# Substitutions in a nanobody designed against a DUF1902 protein

The target is a DUF1902 domain-containing protein from Methylobacteriaceae.

Target sequence: MSHPITVRCGWDQAAGLYVVRDSEVPGLVGEAPTMQDLMCRLPGLIRDRLGLAPDAAIDVFIERVAR

Starting nanobody, numbered sequentially along the chain: QVQLVESGGGLVQAGDSLRLSCAASGRTDSIFAMAWFRQAPGKEREFVAAILWGFNVRYYADSVRGRFTISKDNAKNTVNLRMNSLKSEDTAIYYCAAFLSSDSSFESLARGVDYWGQGTQVTVSS

Predicted starting complex, target first:
Amino acid sequence: MSHPITVRCGWDQAAGLYVVRDSEVPGLVGEAPTMQDLMCRLPGLIRDRLGLAPDAAIDVFIERVAR
Amino acid sequence: QVQLVESGGGLVQAGDSLRLSCAASGRTDSIFAMAWFRQAPGKEREFVAAILWGFNVRYYADSVRGRFTISKDNAKNTVNLRMNSLKSEDTAIYYCAAFLSSDSSFESLARGVDYWGQGTQVTVSS
């Protein structure tokens, strides 16, 4: 069974990075130079924060937000 | 050199279900993700769903939450999009996409796509 998770991402102009703006995962932070990189990093970050197994199935609902 | 072949598009009525498939062939060992995008008349191509190879994670645009499911058939290098509770707003050409690398810099997910399929039309009538 997968774990559904909403993550809102935006572009941080000052840092030149895509960042997690908000999520259903308390304290989730993440950033990367591209959205593809961020999407590759997010599964591990989410699993760590939620105490899930390294291979736990997750479904991530991505919303791009303006700033 | 990766070839992507979509199938399963068609004309359906609002509330119906439809299943799209995308088969990848060629040098598929470098694929790190496959995705579905769509383009409605007069709009830009937008992200729908993606599945990352080896990460056991699926990504969805919020607009399809709870209605669409992406899945992967590992034995056939095939990615499927099951679309339930279709709405007229889902009318679009649906494109399969493959990503070979995560190091592309882009302002949207579509600019990081390495290979596109030709697209399959989904039309949802009310």
């Amino acid at each position: 069974m997968s774990h559904p998770i909403t993550v809102r991402c935006g572009w941080d102009q000052a840092a030149g990075l895509y960042v997690v703006r908000d999520s259903e995962v308390p304290g989730l932070v993440g950033e990367a130079p591209t959205m593809q990189d961020l999407m590759c990093r997010l599964p591990g970050l989410i699993r760590d924060r939620l105490g899930l197994a390294p291979d736990a199935a997750i479904d991530v609902f991505i919303e791009r937000v303006a700033r | 050199q990766v070839q992507l072949v979509e199938s399963g598009g068609g004309l359906v009525q609002a509330g119906d279900s439809l299943r799209l498939s995308c088969a990848a062939s060629g040098r598929t060992d470098s694929i790190f993700a496959m995705a579905w995008f769509r383009q409605a008349p007069g709009k830009e191509r937008e992200f729908v769903a993606a599945i990352l190879w080896g990460f056991n994670v699926r990504y969805y645009a919020d607009s399809v939450r709870g209605r669409f499911t992406i899945s992967k058939d590992n034995a056939k290098n095939t990615v499927n999009l099951r679309m339930n509770s279709l709405k007229s707003e889902d009318t679009a050409i649906y494109y399969c996409a493959a990503f070979l690398s995560s190091d592309s810099s882009f302002e949207s997910l579509a600019r990081g796509v390495d290979y596109w399929g030709q697209g399959t039309q989904v039309t949802v009538s009310s």

Every structure and outcome here is a computational prediction, and none has been confirmed by experiment.

## Candidate 1

The binder takes lysine in place of Arg58 and serine in place of Asp103. Arg58, in CDR2, pairs its backbone with target Ile58 and Val60 and forms a salt bridge with target Asp59. Asp103, in CDR3, has no steady contact. How would you characterise the impact on the bound state?

Result: The predicted bound state is greatly destabilised, and the starting design remains the baseline. No reliable pose emerges. Lysine keeps the charge, so arginine's reach and forked tip may matter, but either substitution could be responsible.

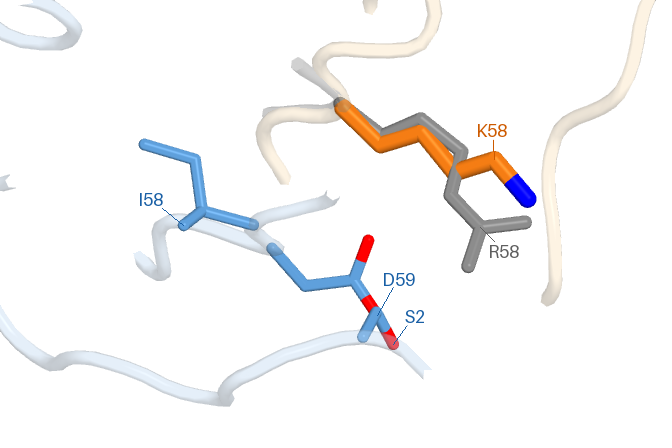
Lysine in place of Arg58, overlaid on the earlier pose, with the old side chain gray, the new one orange and target Ser2, Ile58 and Asp59 blue. The close-ups each come from a single predicted structure, whose polar contacts are dashed; a bond that most other predictions lack is treated as absent in the text.

## Candidate 2

CDR2 receives tyrosine in place of Arg58, the partner of target Asp59, and leucine in place of Tyr59. Tyr59 hydrogen-bonds to the backbone of target Met39 and lies against target Met39, Val60 and Ile62. Is this variant predicted to bind less well than the baseline?

Result: Yes, less well, and it is dropped. Its placement is uncertain. Losing the salt bridge, or the tyrosine linking a target helix and strand, could explain the decline.

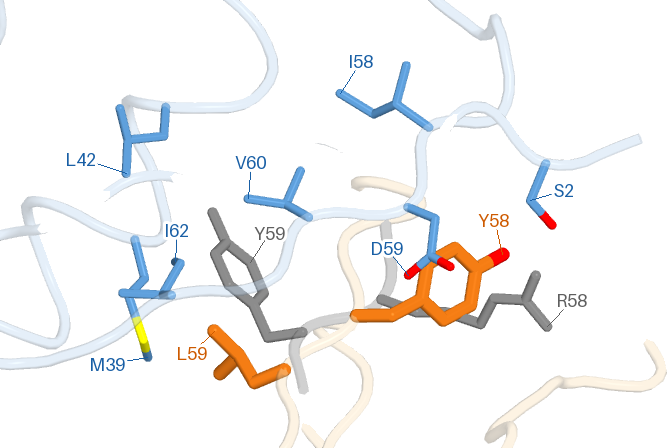
Tyrosine in place of Arg58 and leucine in place of Tyr59, near target Met39, Asp59, Val60 and Ile62.

## Candidate 3

This candidate has glutamate in place of Phe55, leucine in place of Ser102 and asparagine in place of Glu107. In CDR2, Phe55 hydrogen-bonds through its backbone to target Arg47. In CDR3, Ser102 grazes target Gln36, Asp37 and Cys40, while Glu107 brushes target Tyr18 and Arg64. Is the combination harmful or helpful to the complex?

Result: Helpful, by prediction, and it becomes the baseline. Glu55 forms a salt bridge with target Arg47, while Leu102 and Asn107 make no steady contact. The new charge pair is a plausible contributor, though its effect is not isolated.

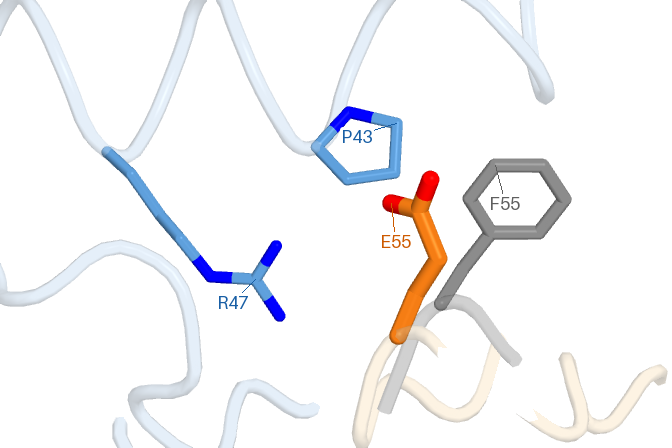
Glutamate in place of Phe55, with target Pro43 and Arg47.

## Candidate 4

The binder carries alanine in place of Val57, leucine in place of Phe99 and glycine in place of Leu109. Val57, in CDR2, rests on target Pro43 and Ile58. In CDR3, Phe99 meets target Gln36 and Leu109 has no regular partner. How does this alter recognition of the target?

Result: Predicted recognition worsens, so the baseline stays. Ala57 reaches only target Pro43, Leu99 still meets target Gln36, and Gly109 stays unengaged. All three side chains shrink, which may loosen packing, but the cause cannot be singled out.

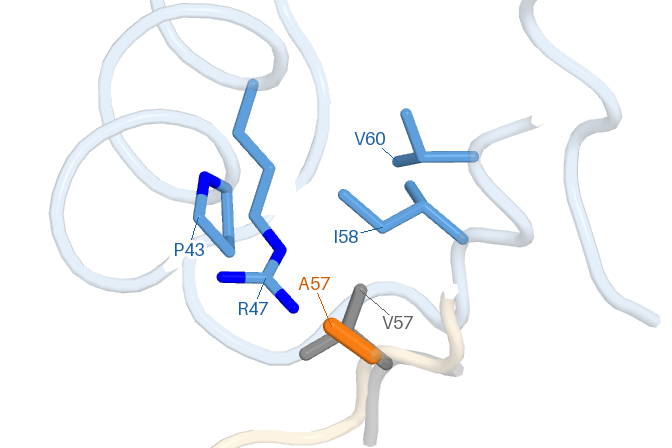
Alanine in place of Val57, with target Pro43, Arg47, Ile58 and Val60.

## Candidate 5

CDR2 takes aspartate in place of Asn56, which hydrogen-bonds to the backbone of target Asp55, touches target Ala57 and pairs backbones with target Ile58. What is the impact on the bound state?

Result: The modelled bound state is about as stable, and the baseline stays. Asp56 keeps the Ala57 and Ile58 contacts. The bond to target Asp55 disappears, as does binder Val57's contact with target Ile58, suggesting that neither is essential.

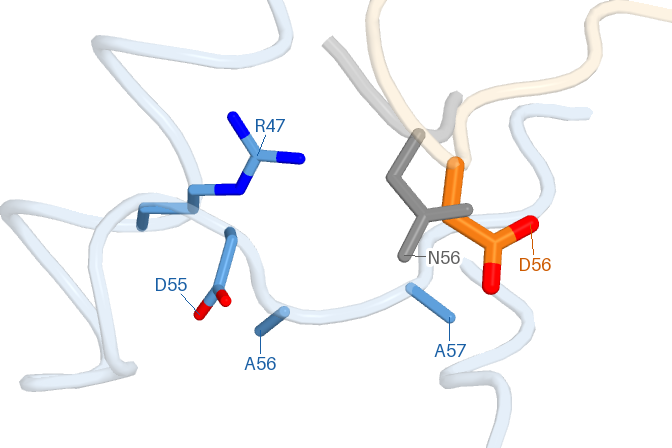
Aspartate in place of Asn56, beside target Arg47, Asp55 and Ala57.

## Candidate 6

The substitutions are methionine in place of Arg58, leucine in place of Tyr59 and tyrosine in place of Leu109. Arg58 pairs with target Asp59, Tyr59 spans target Met39, Val60 and Ile62, and Leu109 lacks a steady contact. Is this variant expected to bind less well than the baseline?

Result: Yes, far less well, and it is set aside. No trustworthy pose is found. As in candidate 2, the arginine's charge and the tyrosine's ring go together, probably weakening CDR2's hold, although position 109 may contribute.

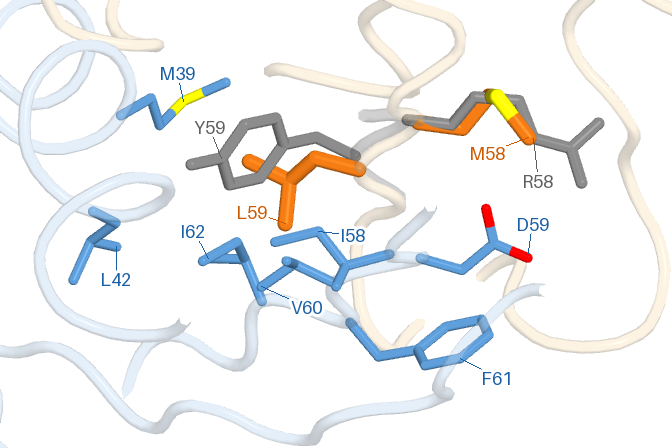
Methionine in place of Arg58 and leucine in place of Tyr59, overlaid on the earlier pose near target Met39, Asp59 and Val60.

## Candidate 7

The binder has methionine in place of Asn56, which contacts target Asp55, Ala57 and Ile58 where a loop runs into a strand. Is this harmful or helpful to the complex?

Result: Harmful in the prediction, and it is not kept. Only the backbone pairing with target Ile58 survives. Aspartate lost the Asp55 bond without evident cost, so the likelier problem is a long, flexible side chain that fails to settle against target Ala57.

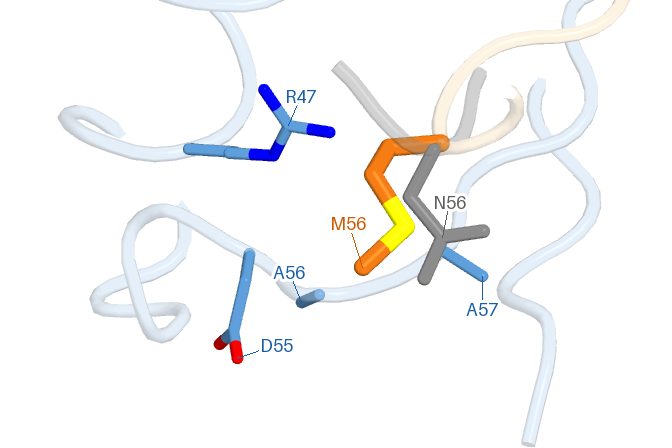
Methionine in place of Asn56, beside target Arg47, Asp55 and Ala57.

## Candidate 8

CDR3 receives isoleucine in place of Phe99, which leans on Gln36 in a target helix. How does this alter the way the binder recognises the target?

Result: Computed recognition worsens, and the baseline is retained. Ile99 makes no lasting contact. A shorter, branched side chain probably cannot offer the glutamine the broad face that a ring does.

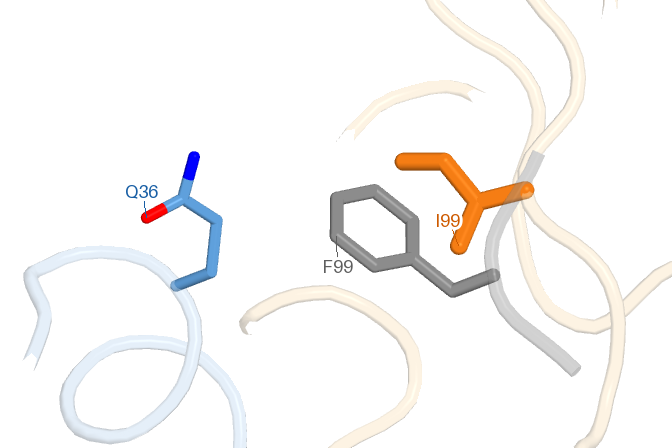
Isoleucine in place of Phe99, with target Gln36.

## Candidate 9

The sole substitution is isoleucine in place of Tyr59, the CDR2 residue touching target Met39, Val60 and Ile62. How would you characterise its impact on the bound state?

Result: The bound state is predicted to be strongly destabilised, so Tyr59 stays. The variant cannot be placed with confidence. Hydrophobicity alone seems insufficient here: isoleucine lacks both the ring's reach and the hydroxyl that bonds to the backbone of target Met39.

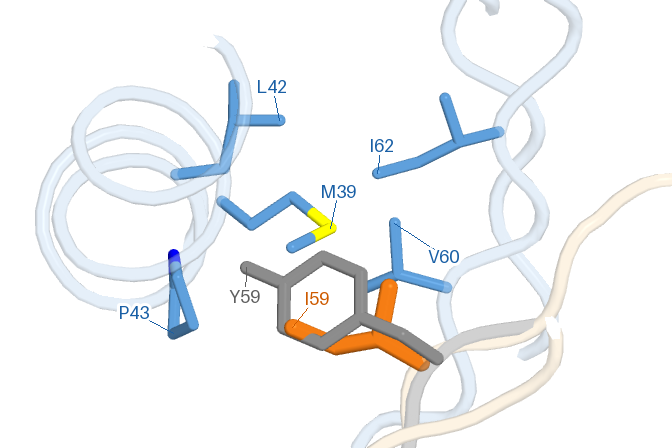
Isoleucine in place of Tyr59, among target Met39, Leu42, Pro43, Val60 and Ile62.

## Candidate 10

CDR2 takes leucine in place of Val57, which sits against target Pro43 and Ile58. Is this variant predicted to bind less well than the baseline?

Result: Yes, far less well, and it is discarded. No dependable pose emerges. Leucine is also hydrophobic but is longer and branches farther out, so it may crowd the space between the target's helix and strand.

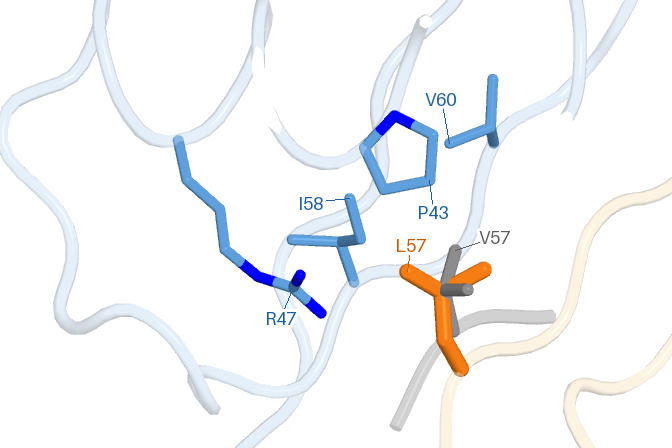
Leucine in place of Val57, overlaid on the earlier pose with target Pro43, Ile58 and Val60.

## Candidate 11

The binder carries glycine in place of Glu55 and glycine in place of Ala110. Glu55 forms the salt bridge with target Arg47, while Ala110, in CDR3, has no consistent contact. Is the pair harmful or helpful to the complex?

Result: Harmful, as modelled, and the baseline stands. Gly55 offers target Arg47 only a backbone hydrogen bond, and Gly110 remains unengaged. This fits a useful role for the salt bridge, though added flexibility in either loop could also be costly.

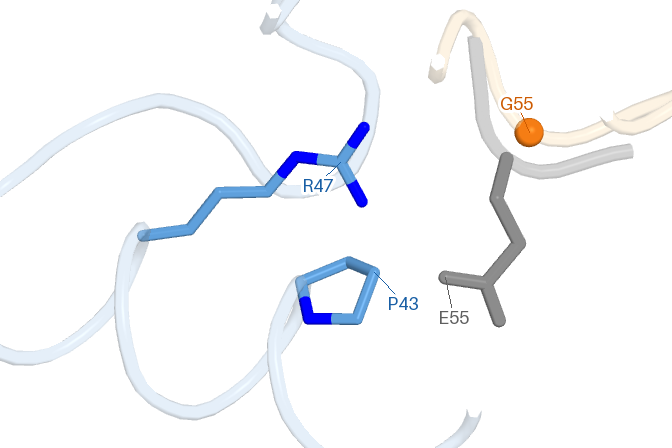
Glycine in place of Glu55, with target Pro43 and Arg47.

## Candidate 12

CDR3 has lysine in place of Arg111, which makes no steady contact with the target. How does this alter recognition?

Result: Predicted recognition is essentially unchanged, and the baseline keeps Arg111. Lys111 also finds no partner. An exchange that preserves charge outside the contact surface presumably has little to disturb.

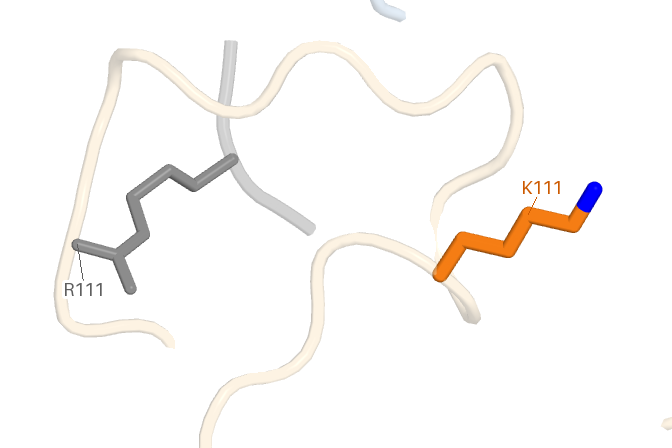
Lysine in place of Arg111, with the old binder overlaid on the new pose and no target residue close enough to draw.

## Candidate 13

The binder takes aspartate in place of Val57, the neighbour of target Pro43 and Ile58. What is the impact on the bound state?

Result: The computed bound state is greatly destabilised, so Val57 stays. The pose is unresolved. Aspartate is close to valine in size, but burying its charge against nonpolar residues would probably cost hydration with little in return.

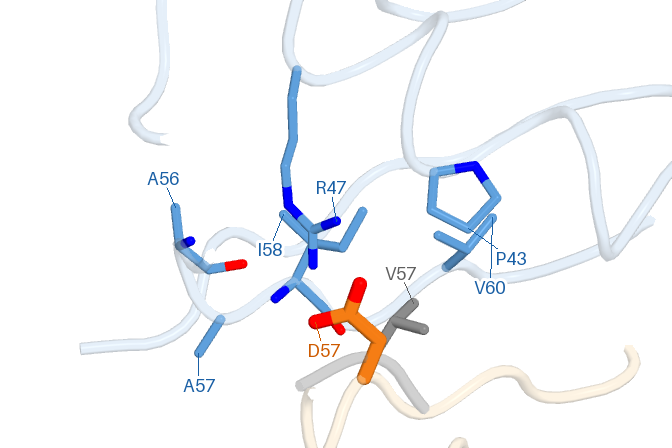
Aspartate in place of Val57, overlaid on the earlier pose near target Pro43, Arg47, Ile58 and Val60.

## Candidate 14

This candidate has valine in place of Tyr59, aspartate in place of Leu109 and histidine in place of Val113. Tyr59 engages target Met39, Val60 and Ile62. In CDR3, Leu109 has no steady partner and Val113 skims target Gln36. Is the variant expected to bind less well than the baseline?

Result: Yes, far less well, and it is dropped. No reliable placement is found. Losing Tyr59 could be enough, judging by candidate 9, though the other substitutions may add to the loss.

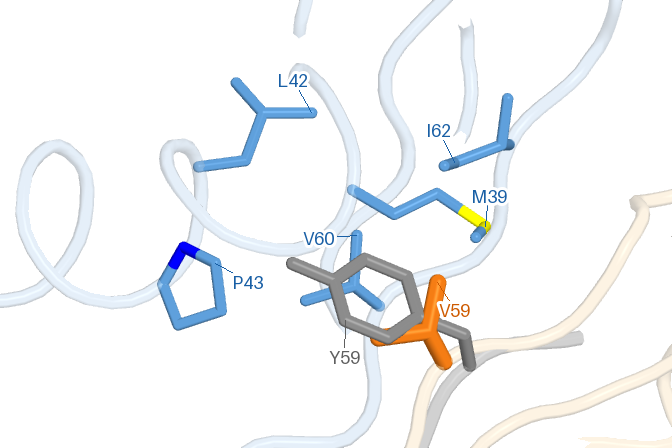
Valine in place of Tyr59, with target Met39, Val60 and Ile62.

## Candidate 15

The binder carries tyrosine in place of Arg58, leucine in place of Phe99 and aspartate in place of Leu109. Arg58 holds target Ile58, Asp59 and Val60, Phe99 touches target Gln36, and Leu109 is unengaged. Is the combination harmful or helpful to the complex?

Result: Neither; it is roughly neutral in the prediction, and the baseline stays. The pose shifts: Tyr58 lies on target Asp59 and Phe61 and pairs backbones farther along the strand, with target Val60 and Ile62. Binder Asn56 loses its contacts, and Leu99 and Asp109 have no steady ones. Meanwhile, binder Leu52 gains target Met39 and Cys40, and binder Glu55 gains target Pro43. This different arrangement may offset the losses.

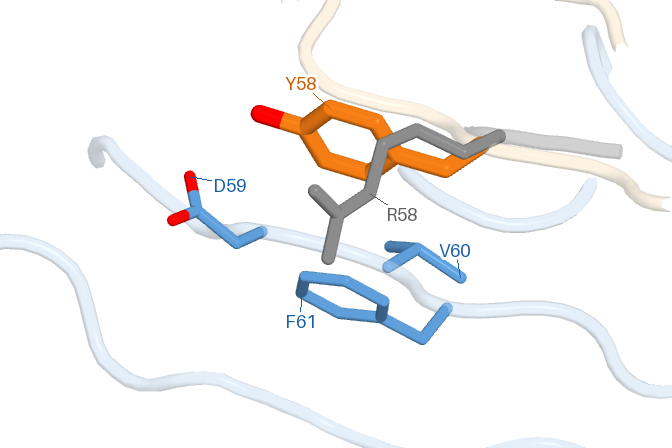
Tyrosine in place of Arg58, with the old binder overlaid on the new pose beside target Asp59, Val60 and Phe61.

## Candidate 16

The substitutions are proline in place of Asn56 and phenylalanine in place of Leu109. Asn56 contacts target Asp55, Ala57 and Ile58, while Leu109 has no regular partner. How do they alter recognition of the target?

Result: Predicted recognition improves, giving a new baseline. Pro56 rests on target Asp55 and Ala57 and keeps the backbone bond to target Ile58. Phe109 reaches target Gln36 and Met39. Binder Val57 loses contact with target Ile58, and binder Tyr59 with target Ile62. Proline may stiffen CDR2 in a suitable shape while phenylalanine adds helix contact, but their shares are not separated.

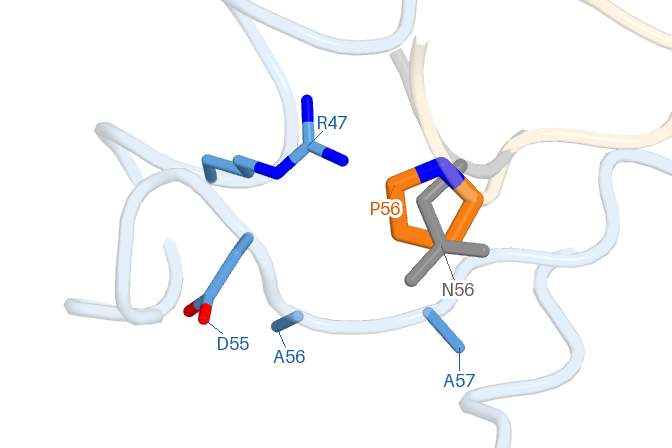
Proline in place of Asn56, beside target Arg47, Asp55 and Ala57.

## Candidate 17

CDR1 receives methionine in place of Ala33, which has no steady contact with the target. How would you characterise the impact on the bound state?

Result: The modelled bound state is stabilised, and Met33 joins the baseline. It lies against target Gln36 and Met39. The pose shifts, with binder Tyr59 regaining target Ile62 and binder Leu102 meeting target Gln36 and Asp37. Binder Pro56 parts from target Asp55, and Tyr59 from target Pro43. The longer side chain probably fills space beside the helix that alanine leaves empty.

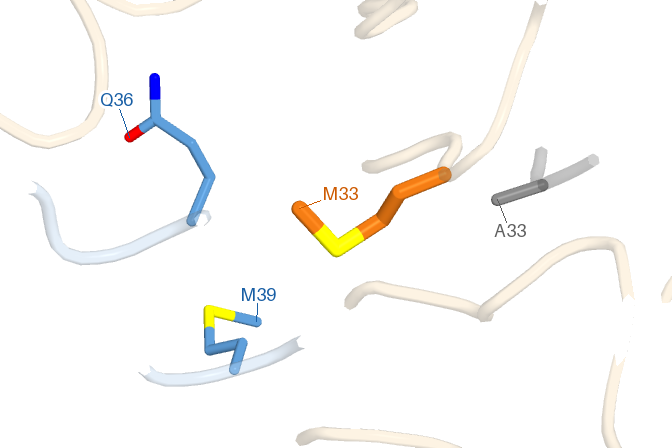
Methionine in place of Ala33, with target Gln36 and Met39.

## Candidate 18

CDR3 takes leucine in place of Phe109, restoring the starting residue. Phe109 currently touches target Met35, Gln36 and Met39. Is this variant predicted to bind less well than the baseline?

Result: No, it is predicted to bind better and becomes the baseline. Leu109 keeps those contacts and adds target Val65. Binder Phe32 now touches target Gln36, and the backbones of binder Ser101 and Leu102 bond to target Gln36 and Thr34, respectively. Binder Asp103 loses its bond to Thr34, and binder Arg58 its packing against target Asp59.

Leucine may let CDR3 settle more comfortably than the larger ring does. It had no steady contact here earlier, which suggests that a residue's value depends on the surrounding pose.

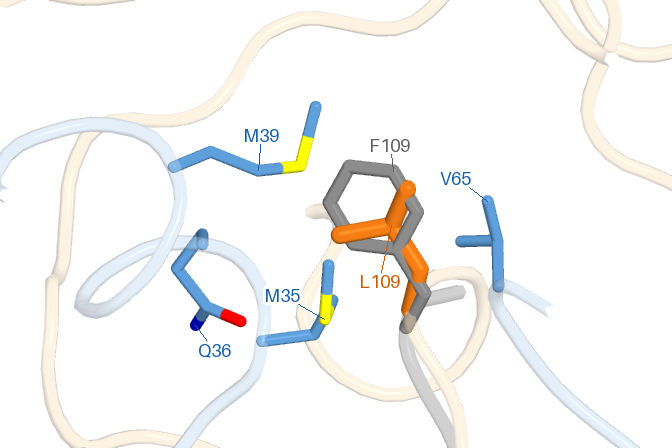
Leucine in place of Phe109, among target Met35, Gln36, Met39 and Val65.

## Candidate 19

The binder has leucine in place of Phe99, the CDR3 residue resting on target Gln36. Is this substitution alone harmful or helpful to the complex?

Result: Very harmful, by prediction, so Phe99 stays. Leu99 still touches target Gln36, but the pose shifts. Binder Met33 and Ser101 lose their contacts with Gln36, and binder Leu102 its bond to target Thr34. Binder Pro56 and Arg58 regain packing against target Asp55 and Asp59, respectively. The ring probably positions its neighbours along the helix. Candidate 15 tolerated leucine here, but with other substitutions and a different pose.

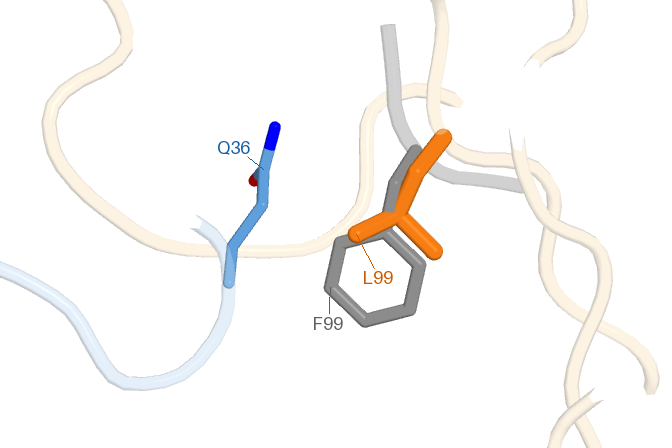
Leucine in place of Phe99, with target Gln36.

## What this target wants from a binder

The best design is candidate 18, predicted to bind far better than the start. It carries methionine in place of Ala33, glutamate in place of Phe55, proline in place of Asn56, leucine in place of Ser102 and asparagine in place of Glu107.

Final sequence: QVQLVESGGGLVQAGDSLRLSCAASGRTDSIFMMAWFRQAPGKEREFVAAILWGEPVRYYADSVRGRFTISKDNAKNTVNLRMNSLKSEDTAIYYCAAFLSLDSSFNSLARGVDYWGQGTQVTVSS

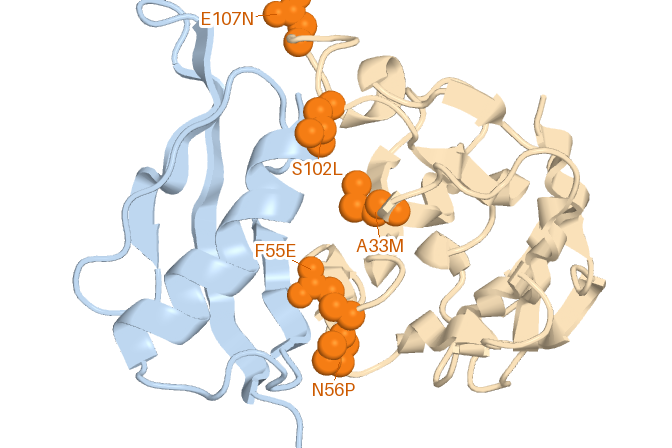
The whole final complex, with the target pale blue, the binder pale orange and side chains that differ from the start as orange spheres.

The predictions favour a binder that pairs its backbone with the target strand from Ile58 to Ile62, using binder positions 56, 58, 60 and 62. Along this stretch they favour compact, nonpolar valine at 57 and tyrosine at 59 to link strand and helix. Arginine at 58 and glutamate at 55 complement target Asp59 and Arg47, respectively. Position 56 suits a compact residue that touches target Ala57, such as proline.

Against the target helix around Gln36 and Met39, the predictions favour hydrophobic binder side chains of the appropriate shape: methionine at 33, phenylalanine at 99 and, with Met33 present, leucine at 109.

They disfavour extra length or negative charge at binder position 57, aliphatic replacements for Tyr59 or Phe99, and methionine at 56. Removing either salt bridge also looks risky, although that evidence comes only from combined substitutions.